The target is a T9SS type A sorting domain-containing protein from the FCB group of bacteria, and the sequence used here may be a single domain of it.

Target sequence: MESYAGLTENDLSKITTVPNPFVVSSRFEVGAYGLEKTIQFHFLPPKCTIRIFNISGDLIQTIEHTNETSIDTWNLQSYNGQEVAFGVYFYHVDAQGIGEHIGKMAIIK

The site is made mostly of beta strands and their connecting loops, and the binder is an antibody Fv.

Starting design: VH: QVQLKQSDAELVKPGASVKISCKASGYTSDHSLDHWVKQKPEQGLDWIGYIVAAVDLTKYNEKFKDKVTLTADKSSSTASMHLNSLTSEDSAVYFCKRKHKGIDYWGQGTTLTVSS VL: DILMTQSHKFMSTSVGDRVSITCKASQDIRKFLAWYQQKPGRSPKVLIYSASNRNTGVPDRFTGSGSGTDFTLTISNVQSEDLTDYFCQQDVNDPLTFGVGTKLELK

This is the structural model for those sequences.
Amino acid sequence: MESYAGLTENDLSKITTVPNPFVVSSRFEVGAYGLEKTIQFHFLPPKCTIRIFNISGDLIQTIEHTNETSIDTWNLQSYNGQEVAFGVYFYHVDAQGIGEHIGKMAIIK
Amino acid sequence: QVQLKQSDAELVKPGASVKISCKASGYTSDHSLDHWVKQKPEQGLDWIGYIVAAVDLTKYNEKFKDKVTLTADKSSSTASMHLNSLTSEDSAVYFCKRKHKGIDYWGQGTTLTVSS
Amino acid sequence: DILMTQSHKFMSTSVGDRVSITCKASQDIRKFLAWYQQKPGRSPKVLIYSASNRNTGVPDRFTGSGSGTDFTLTISNVQSEDLTDYFCQQDVNDPLTFGVGTKLELK
Repeated sequence: MESYAGLTENDLSKITTVPNPFVVSSRFEVGAYGLEKTIQFHFLPPKCTIRIFNISGDLIQTIEHTNETSIDTWNLQSYNGQEVAFGVYFYHVDAQGIGEHIGKMAIIK
Repeated sequence: QVQLKQSDAELVKPGASVKISCKASGYTSDHSLDHWVKQKPEQGLDWIGYIVAAVDLTKYNEKFKDKVTLTADKSSSTASMHLNSLTSEDSAVYFCKRKHKGIDYWGQGTTLTVSS
Repeated sequence: DILMTQSHKFMSTSVGDRVSITCKASQDIRKFLAWYQQKPGRSPKVLIYSASNRNTGVPDRFTGSGSGTDFTLTISNVQSEDLTDYFCQQDVNDPLTFGVGTKLELK
């Protein structure tokens, strides 16, 4: 699966999350003006599957990235719509034709 | 090309332990999820768990948590599954699997027979 | 646990026919469903991932459809080598779970 510049597995190492760490401020700062409680993935290949795991290895959420862009988001919710706990999370990127990547991110208060 | 080669069939006695290995060749990556699956003839497939070697991340299906330990060796591209305190209920074919560049690879399976 | 139900354990068909195998999830799994084929004594082979995407090398006669809780694997123009076992798997939530399978048999 090639896009733009013929991405390779080494290009997946550029994938990062913003913000990292994600700092959960008080609710008055976040919720008052519609600020999004999201983490952005940057430098994504055009199509991939993102799987988010907590430090215990639990699969928290799966995001199918198919919109041919380099950015996608996570709303900090599990598959069942529950807000996730504070802690370290792993994200795994599976990109057909390109390779795989795993990285870390943190949610703290 | 990419192949997953599992260790040979095992015949063991109840109470023993066994190690089933799964070696990747044709490509090495420690970022893949190495899944393990149990298959008994009449009971279908059970997902055992996975390991990601790069970060030593593991997850176990709760029903196997006390039975199984997963390990991985990045330098040899080998994932291993250790089964302890074997009983006849552990007799099954065990598979490793991983996805690489969108292609789903399965090992050939390892038959474990626990017989008194 | 998400229960994956395949309502027919056995289905009879003939070479050249069109057959549809169903799989139902006990809760919404969006499109995170895979279909596997397994021949006797062999390891499973993925046919369809993400409900409808044909895996590399899988013949066009295999088609996956559905989302949410109801999924179908359709085999058009059944060939003799297709007379084997098929099962679905969800990979949206732990533990990952499989259907018990549907065996296609010669009518």

Phe53, Leu59, Tyr79, Phe90, His92 and Ile102 give the site its aromatic and greasy surfaces, with Arg51, Asp58, Glu64 and Glu100 supplying charge. Binder residues carry H: or L: for the heavy or light chain, and unprefixed residues belong to the target. Numbering runs sequentially along each chain, not by an antibody scheme. Each variant is built on and compared with the template, the best design so far. All structures and binding effects here are predicted, and none are measured.

## Variant 1: H:K101T and L:F32H

H:K101T with L:F32H is predicted to be a large regression from the template. H:Lys101 in CDR-H3 lies along Gly97 and Ile98, its backbone hydrogen-bonding to Gly97 and Glu100, while L:Phe32 in CDR-L1 packs against Thr62 and Glu64. The variant has no reliable binding pose. A short threonine and a more polar ring could each cost packing, but their effects cannot be separated.

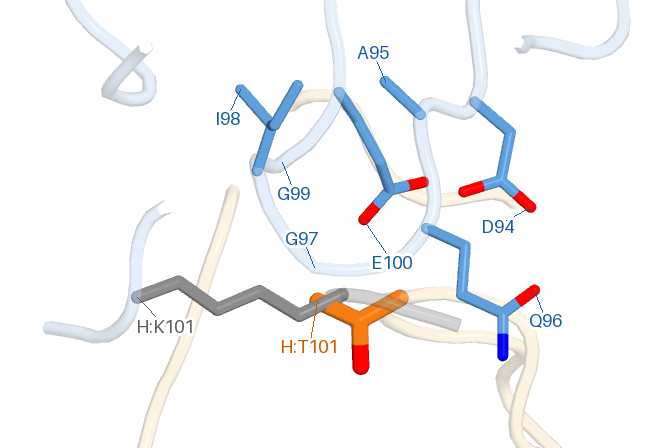
H:K101T beside the target's Asp94 to Glu100, with the old side chain gray, the new one orange and target residues blue. These views use one predicted model apiece and draw its polar contacts as dashes; the text goes by what most predictions agree on, which may be fewer bonds.

## Variant 2: H:S32D

The binder is altered by H:S32D, and its predicted grip is greatly loosened. H:Ser32 in CDR-H1 hydrogen-bonds to Glu100, and with aspartate the model cannot place the binder with confidence. Exchanging a hydrogen-bond donor for a negative charge beside a glutamate is a plausible cause in this template.

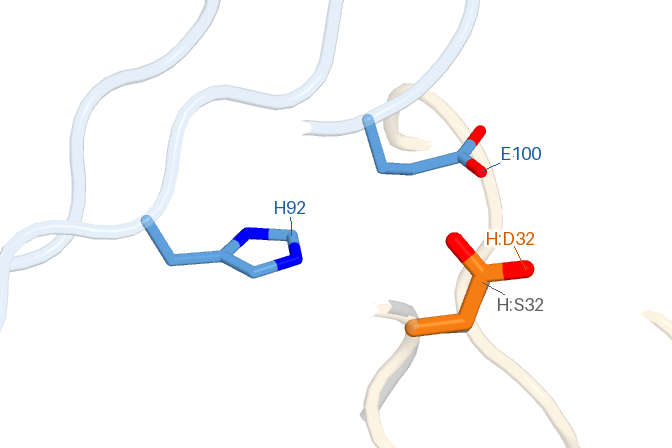
H:S32D near His92 and Glu100, with the variant laid onto the earlier design's pose.

## Variant 3: H:Y50V and L:V92L

As for H:Y50V with L:V92L, the binder is predicted to bind worse. H:Tyr50 in CDR-H2 rests on Phe53 and hydrogen-bonds to the Gly57 backbone, and L:Val92 in CDR-L3 touches Tyr79. Valine lacks the tyrosine's reach and hydroxyl, but the new pose is uncertain and the leucine may contribute too.

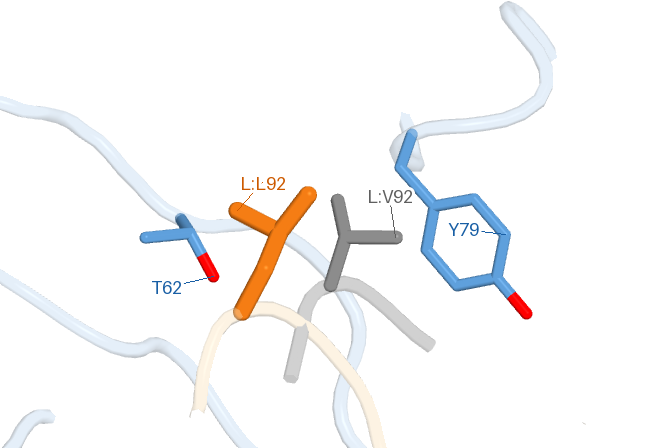
L:V92L beside Thr62 and Tyr79.

## Variant 4: H:L33V

H:L33V gives a large predicted step back from the template. H:Leu33 in CDR-H1 packs against Phe53 and His92, and no dependable pose emerges with valine. The shorter side chain probably cannot fill the space against these rings.

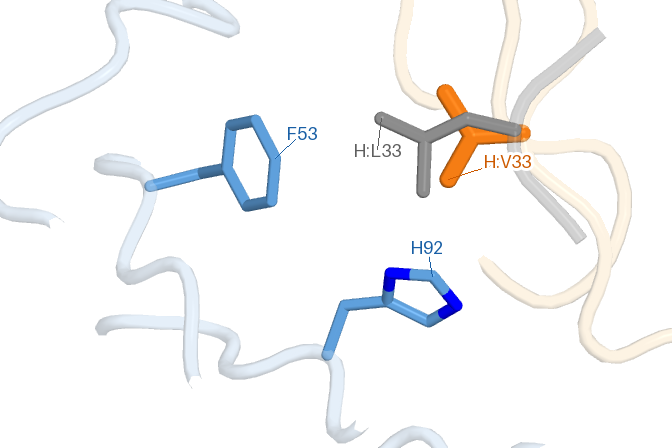
H:L33V beside Phe53 and His92.

## Variant 5: H:H31K

The binder takes the change H:H31K, and its predicted grip is greatly tightened. H:His31 in CDR-H1 packs on Glu100, His101 and Ile102. Lysine retains the Glu100 contact and the backbone hydrogen bond to His92 but gives up the other packing, so the contacts alone do not explain the gain. A flexible positive side chain may suit the acidic surroundings. This variant becomes the template.

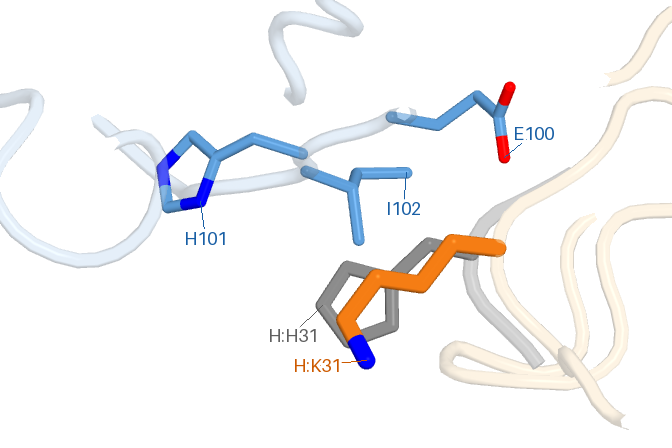
H:H31K beside Glu100, His101 and Ile102.

## Variant 6: H:V55I

With H:V55I, the binder is expected to bind about as well as before. Either residue at this CDR-H2 position packs on Phe90 and Ile102, so the extra carbon appears to fit without adding much. The template keeps valine.

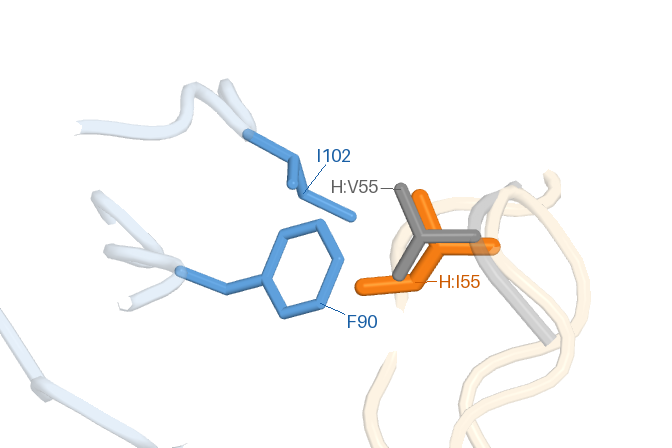
H:V55I beside Phe90 and Ile102.

## Variant 7: H:K31R, H:K59E, H:G102D and L:D28K

H:K31R, H:K59E, H:G102D and L:D28K together are a large predicted regression. The variant's pose is unresolved, so only the old contacts offer clues. H:Lys59 in CDR-H2 forms a salt bridge with Asp58, which glutamate would turn into repulsion. H:Gly102 in CDR-H3 skims Asp94 to Gly97, where aspartate would add bulk and another like charge. H:Lys31 contacts His92 and Glu100, and the backbone of L:Asp28 in CDR-L1 bonds to Tyr79. The first two concerns look likeliest, though no change is isolated.

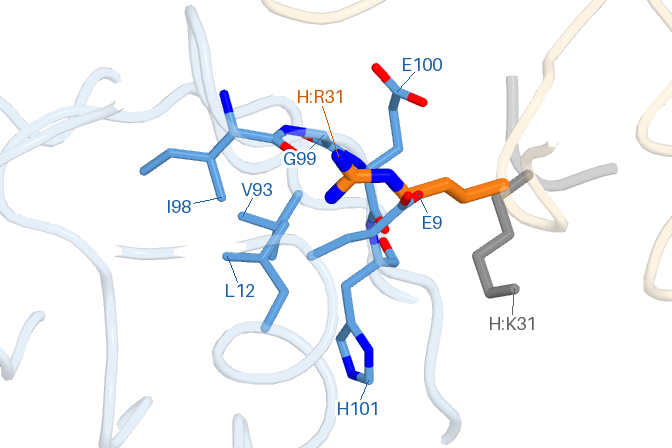
H:K31R near Glu9, Glu100 and His101, with the variant laid onto the earlier design's pose.

## Variant 8: H:H100Y

The binder is altered by H:H100Y, which greatly weakens its modelled hold. H:His100 in CDR-H3 hydrogen-bonds to Glu100, whereas tyrosine only grazes Glu9. The H:Lys101 backbone also loses Glu100, which bonds to H:Ser29 and H:Ser32 instead. The serines seem a poor substitute for the hold that CDR-H3 has on this glutamate.

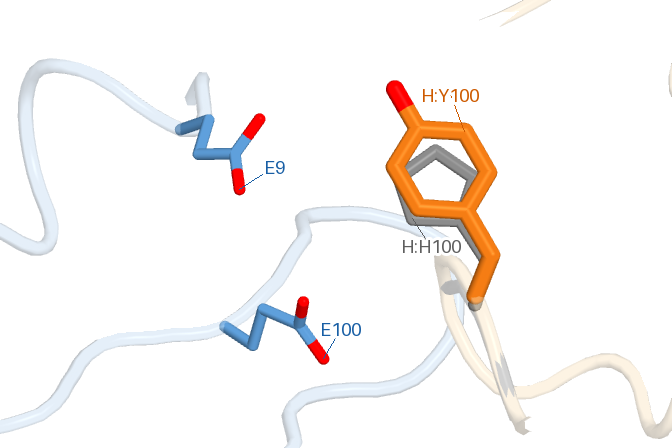
H:H100Y with Glu9 and Glu100.

## Variant 9: H:V52I and H:T58I

As for H:V52I with H:T58I, both in CDR-H2, the binder is predicted to bind better. H:Val52 hardly reaches Ile102, but isoleucine packs against Phe53, His92 and Ile102. Position H:58 only brushes Ser56 and Gly57 either way. H:Tyr50 gains a hydrogen bond to the Leu59 backbone, while H:Leu33 loses His92. Fuller packing at H:52 is the natural reading, although it is not tested alone. Both changes enter the template.

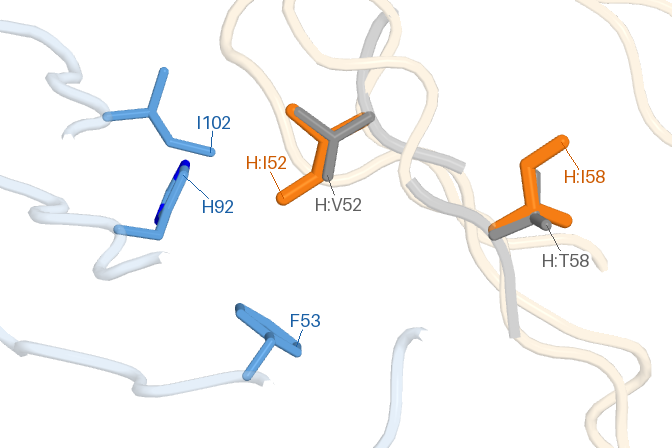
H:V52I and H:T58I, shown with Phe53, His92 and Ile102.

## Variant 10: H:V55I

H:V55I on the new template makes no appreciable predicted difference. It again packs on Phe90 and Ile102. H:Lys31 gains Ile102 as H:Ile52 loses it, and a hydrogen bond to Tyr79 passes from L:Gln27 to the L:Asp28 backbone. These look like even trades, and valine stays.

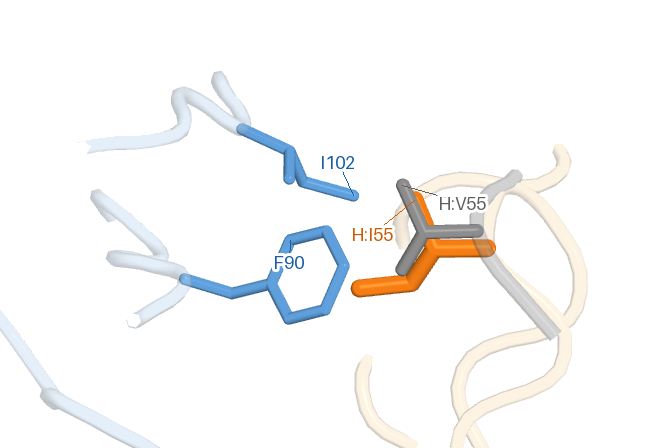
H:V55I against Phe90 and Ile102.

## Variant 11: H:A54L, H:H100N, L:F32L and L:V92F

The binder receives H:A54L, H:H100N, L:F32L and L:V92F, and its predicted grip is much looser. H:Leu54 in CDR-H2 packs on Ile102, which alanine scarcely touched, but H:Ile52 loses both Ile102 and His92. H:Asn100 fails to keep the hydrogen bond to Glu100. L:Leu32 preserves the Thr62 and Glu64 contacts, while L:Phe92 leaves Tyr79 and merely grazes Leu59 and Thr62. The loss at H:100 echoes variant 8, but any of the changes could share responsibility.

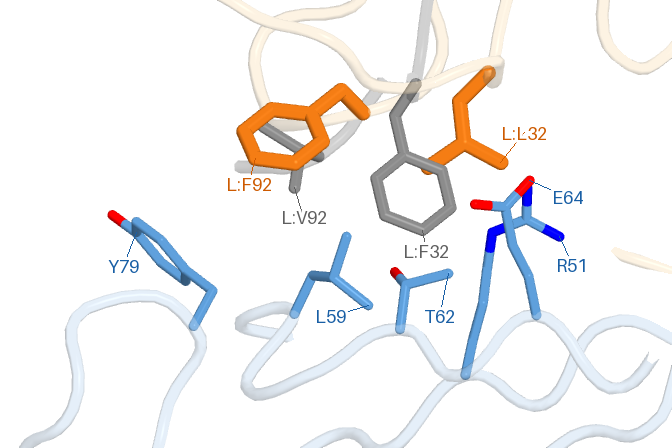
L:F32L and L:V92F among Arg51, Leu59, Thr62, Glu64 and Tyr79.

## Variant 12: H:K101L

With H:K101L, the binder is expected to bind worse. Leucine packs on Met1 and Gly99, giving up lysine's packing on Gly97 and Ile98 and its backbone bonds to Gly97 and Glu100. H:His100 also loses Glu100, which H:Ser32 picks up. Since even backbone bonds go, a long, unbranched side chain may help seat the whole loop.

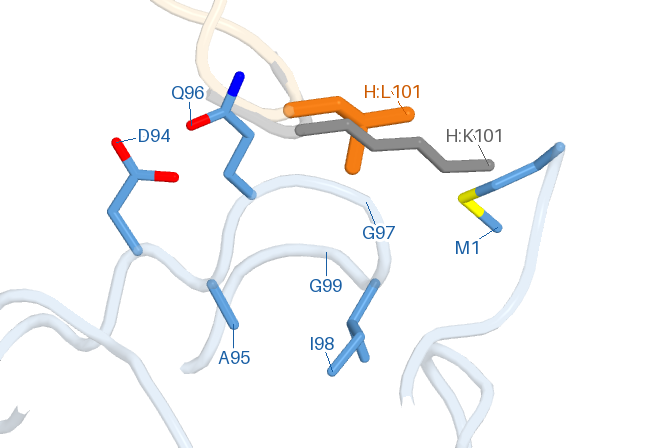
H:K101L with Met1 and the stretch from Asp94 to Gly99.

## Variant 13: H:L33Y, H:Y50R, H:L57S and L:S50N

H:L33Y, H:Y50R, H:L57S and L:S50N amount to a predicted regression. H:Tyr33 touches His92 in place of Phe53. H:Arg50 keeps Phe53 and the Gly57 hydrogen bond but loses the bond to Leu59. In CDR-H2, H:Leu57 spans Phe53, Gly57 and Phe90, of which serine retains only Phe90. L:Asn50 in CDR-L2 bonds to Glu64 as serine did. Thinner hydrophobic cover over Phe53 may be the shared cost, along with H:Ile52 and H:Val55 leaving Ile102.

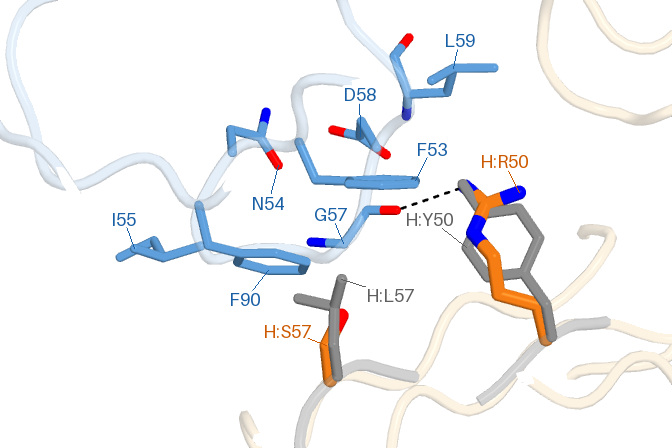
H:Y50R and H:L57S around Phe53, Gly57, Leu59 and Phe90.

## Variant 14: H:D34N

The binder is altered by H:D34N, and its predicted hold slackens. Neither residue at this CDR-H1 position makes steady contact with the target, so direct contacts give no explanation. Elsewhere H:Lys31 and H:Ser32 gain contacts, while H:Tyr50 loses Leu59, H:Ile52 loses His92 and the H:Lys101 backbone loses Glu100. The aspartate may support the loops from within.

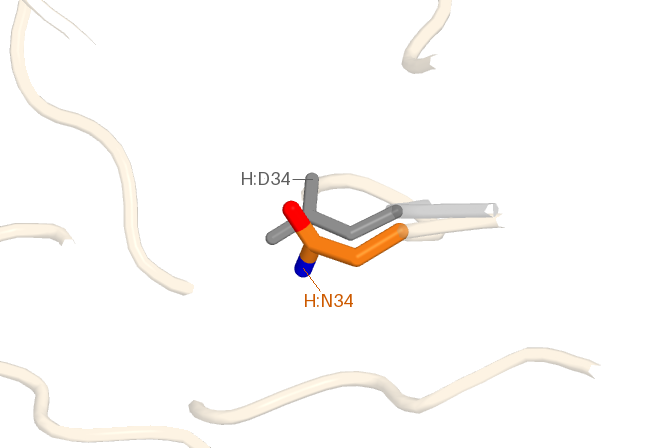
H:D34N, with no target residue close enough to be drawn.

## Variant 15: H:K31Y and H:I52N

As for H:K31Y with H:I52N, predicted binding ends up far worse. H:Tyr31 keeps the His92 backbone bond and packs on Glu100, His101 and Ile102, much as the original histidine did. H:Asn52 holds Ile102 but loses Phe53 and His92, and H:His100 loses Glu100. New bonds to Asp94 and Tyr79 do not compensate. Removing the positive charge and putting an amide in a greasy spot may both hurt.

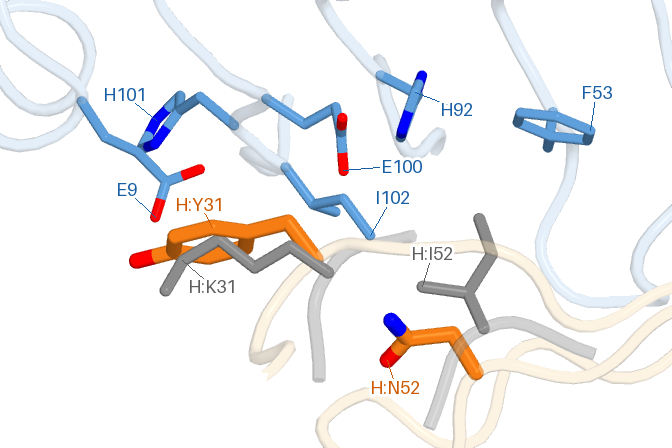
H:K31Y and H:I52N with Glu9, Phe53, His92 and Glu100 to Ile102.

## Variant 16: H:S32D, H:V55I, H:D104E and L:D94F

H:S32D, H:V55I, H:D104E and L:D94F together are a predicted improvement on the template. In CDR-L3, L:Asp94 bonds to the Leu59 backbone but sits near the like charge of Asp58. Phenylalanine trades both for packing on Phe53 and Leu59. H:Ile55 keeps Phe90 and Ile102, and H:104 in CDR-H3 has no steady contact before or after. H:Leu33 regains His92, while H:Ile52 loses His92 and Ile102.

H:Asp32 lies unfavorably close to Glu100, yet the setback of variant 2 does not recur. The serine in this template is no longer bonded to Glu100, and neighboring H:Lys31 may soften the repulsion. L:D94F is the most plausible source of the gain, though it is not isolated. All four changes are carried forward.

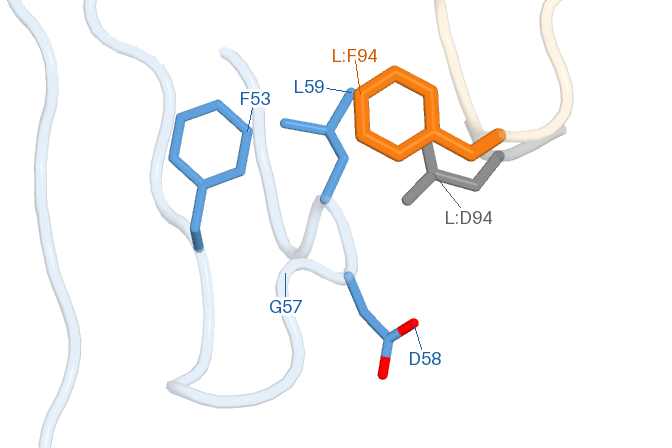
L:D94F beside Phe53, Gly57, Asp58 and Leu59.

## Variant 17: H:K101R and L:F94Y

The binder takes H:K101R and L:F94Y, and its predicted grip stays about as it was. Arginine preserves lysine's backbone bonds and its packing along Gly97 to Gly99, and adds a salt bridge to Glu9. L:Tyr94 packs on Phe53 and Leu59 just as phenylalanine does. The new bridge brings no evident net gain, and the template is retained.

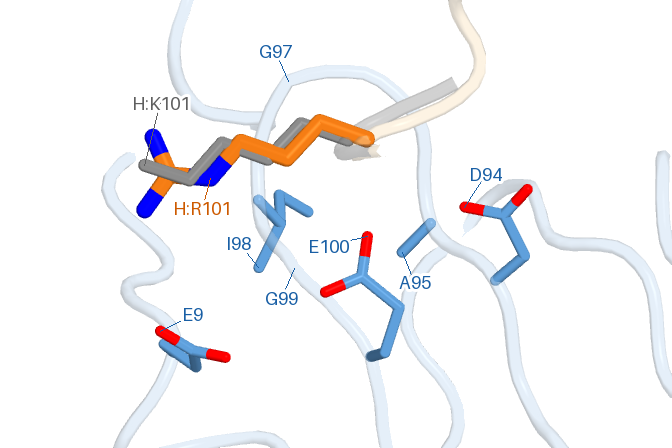
H:K101R with Glu9 and the stretch from Gly97 to Glu100.

## What this target wants

The best design overall is variant 16, which has a confidently modelled interface and is predicted to bind far better than the start. It carries H:H31K, H:S32D, H:V52I, H:V55I, H:T58I, H:D104E and L:D94F.

Final design: VH: QVQLKQSDAELVKPGASVKISCKASGYTSDKDLDHWVKQKPEQGLDWIGYIIAAIDLIKYNEKFKDKVTLTADKSSSTASMHLNSLTSEDSAVYFCKRKHKGIEYWGQGTTLTVSS VL: DILMTQSHKFMSTSVGDRVSITCKASQDIRKFLAWYQQKPGRSPKVLIYSASNRNTGVPDRFTGSGSGTDFTLTISNVQSEDLTDYFCQQDVNFPLTFGVGTKLELK

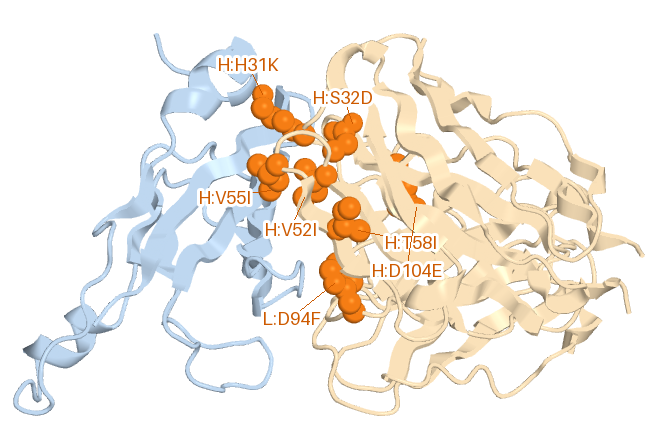
The final complex, with the target pale blue, the binder pale orange and side chains that differ from the start as orange spheres.

The predictions favor positive and hydrogen-bonding groups around Glu100. Lysine at H:31 is the clearest single gain, and in the final model it also forms a salt bridge with Glu9. Histidine is preferred at H:100, with a long basic residue, lysine or arginine, at H:101.

They also favor hydrophobic cover over Phe53, Leu59, Phe90 and Ile102. That means leucine at H:33 and H:57, tyrosine at H:50, valine or isoleucine at H:55, an aromatic ring at L:94 and probably isoleucine at H:52. Around this core, the final model retains the salt bridges from H:Lys59 to Asp58 and L:Asp91 to Arg51, with L:Val92 and L:Asn93 against Tyr79.

The models argue against shortening H:Leu33, replacing H:His100, putting branched residues at H:101 or neutralizing H:Asp34, even though it makes no steady target contact. Polar replacements in the hydrophobic patch and new acids facing Asp58 or Asp94 are suspect, but appear only in combined changes. Aspartate at H:32 is tolerated in the final background and strongly disfavored in the starting one, so it should not be copied as an improvement in itself.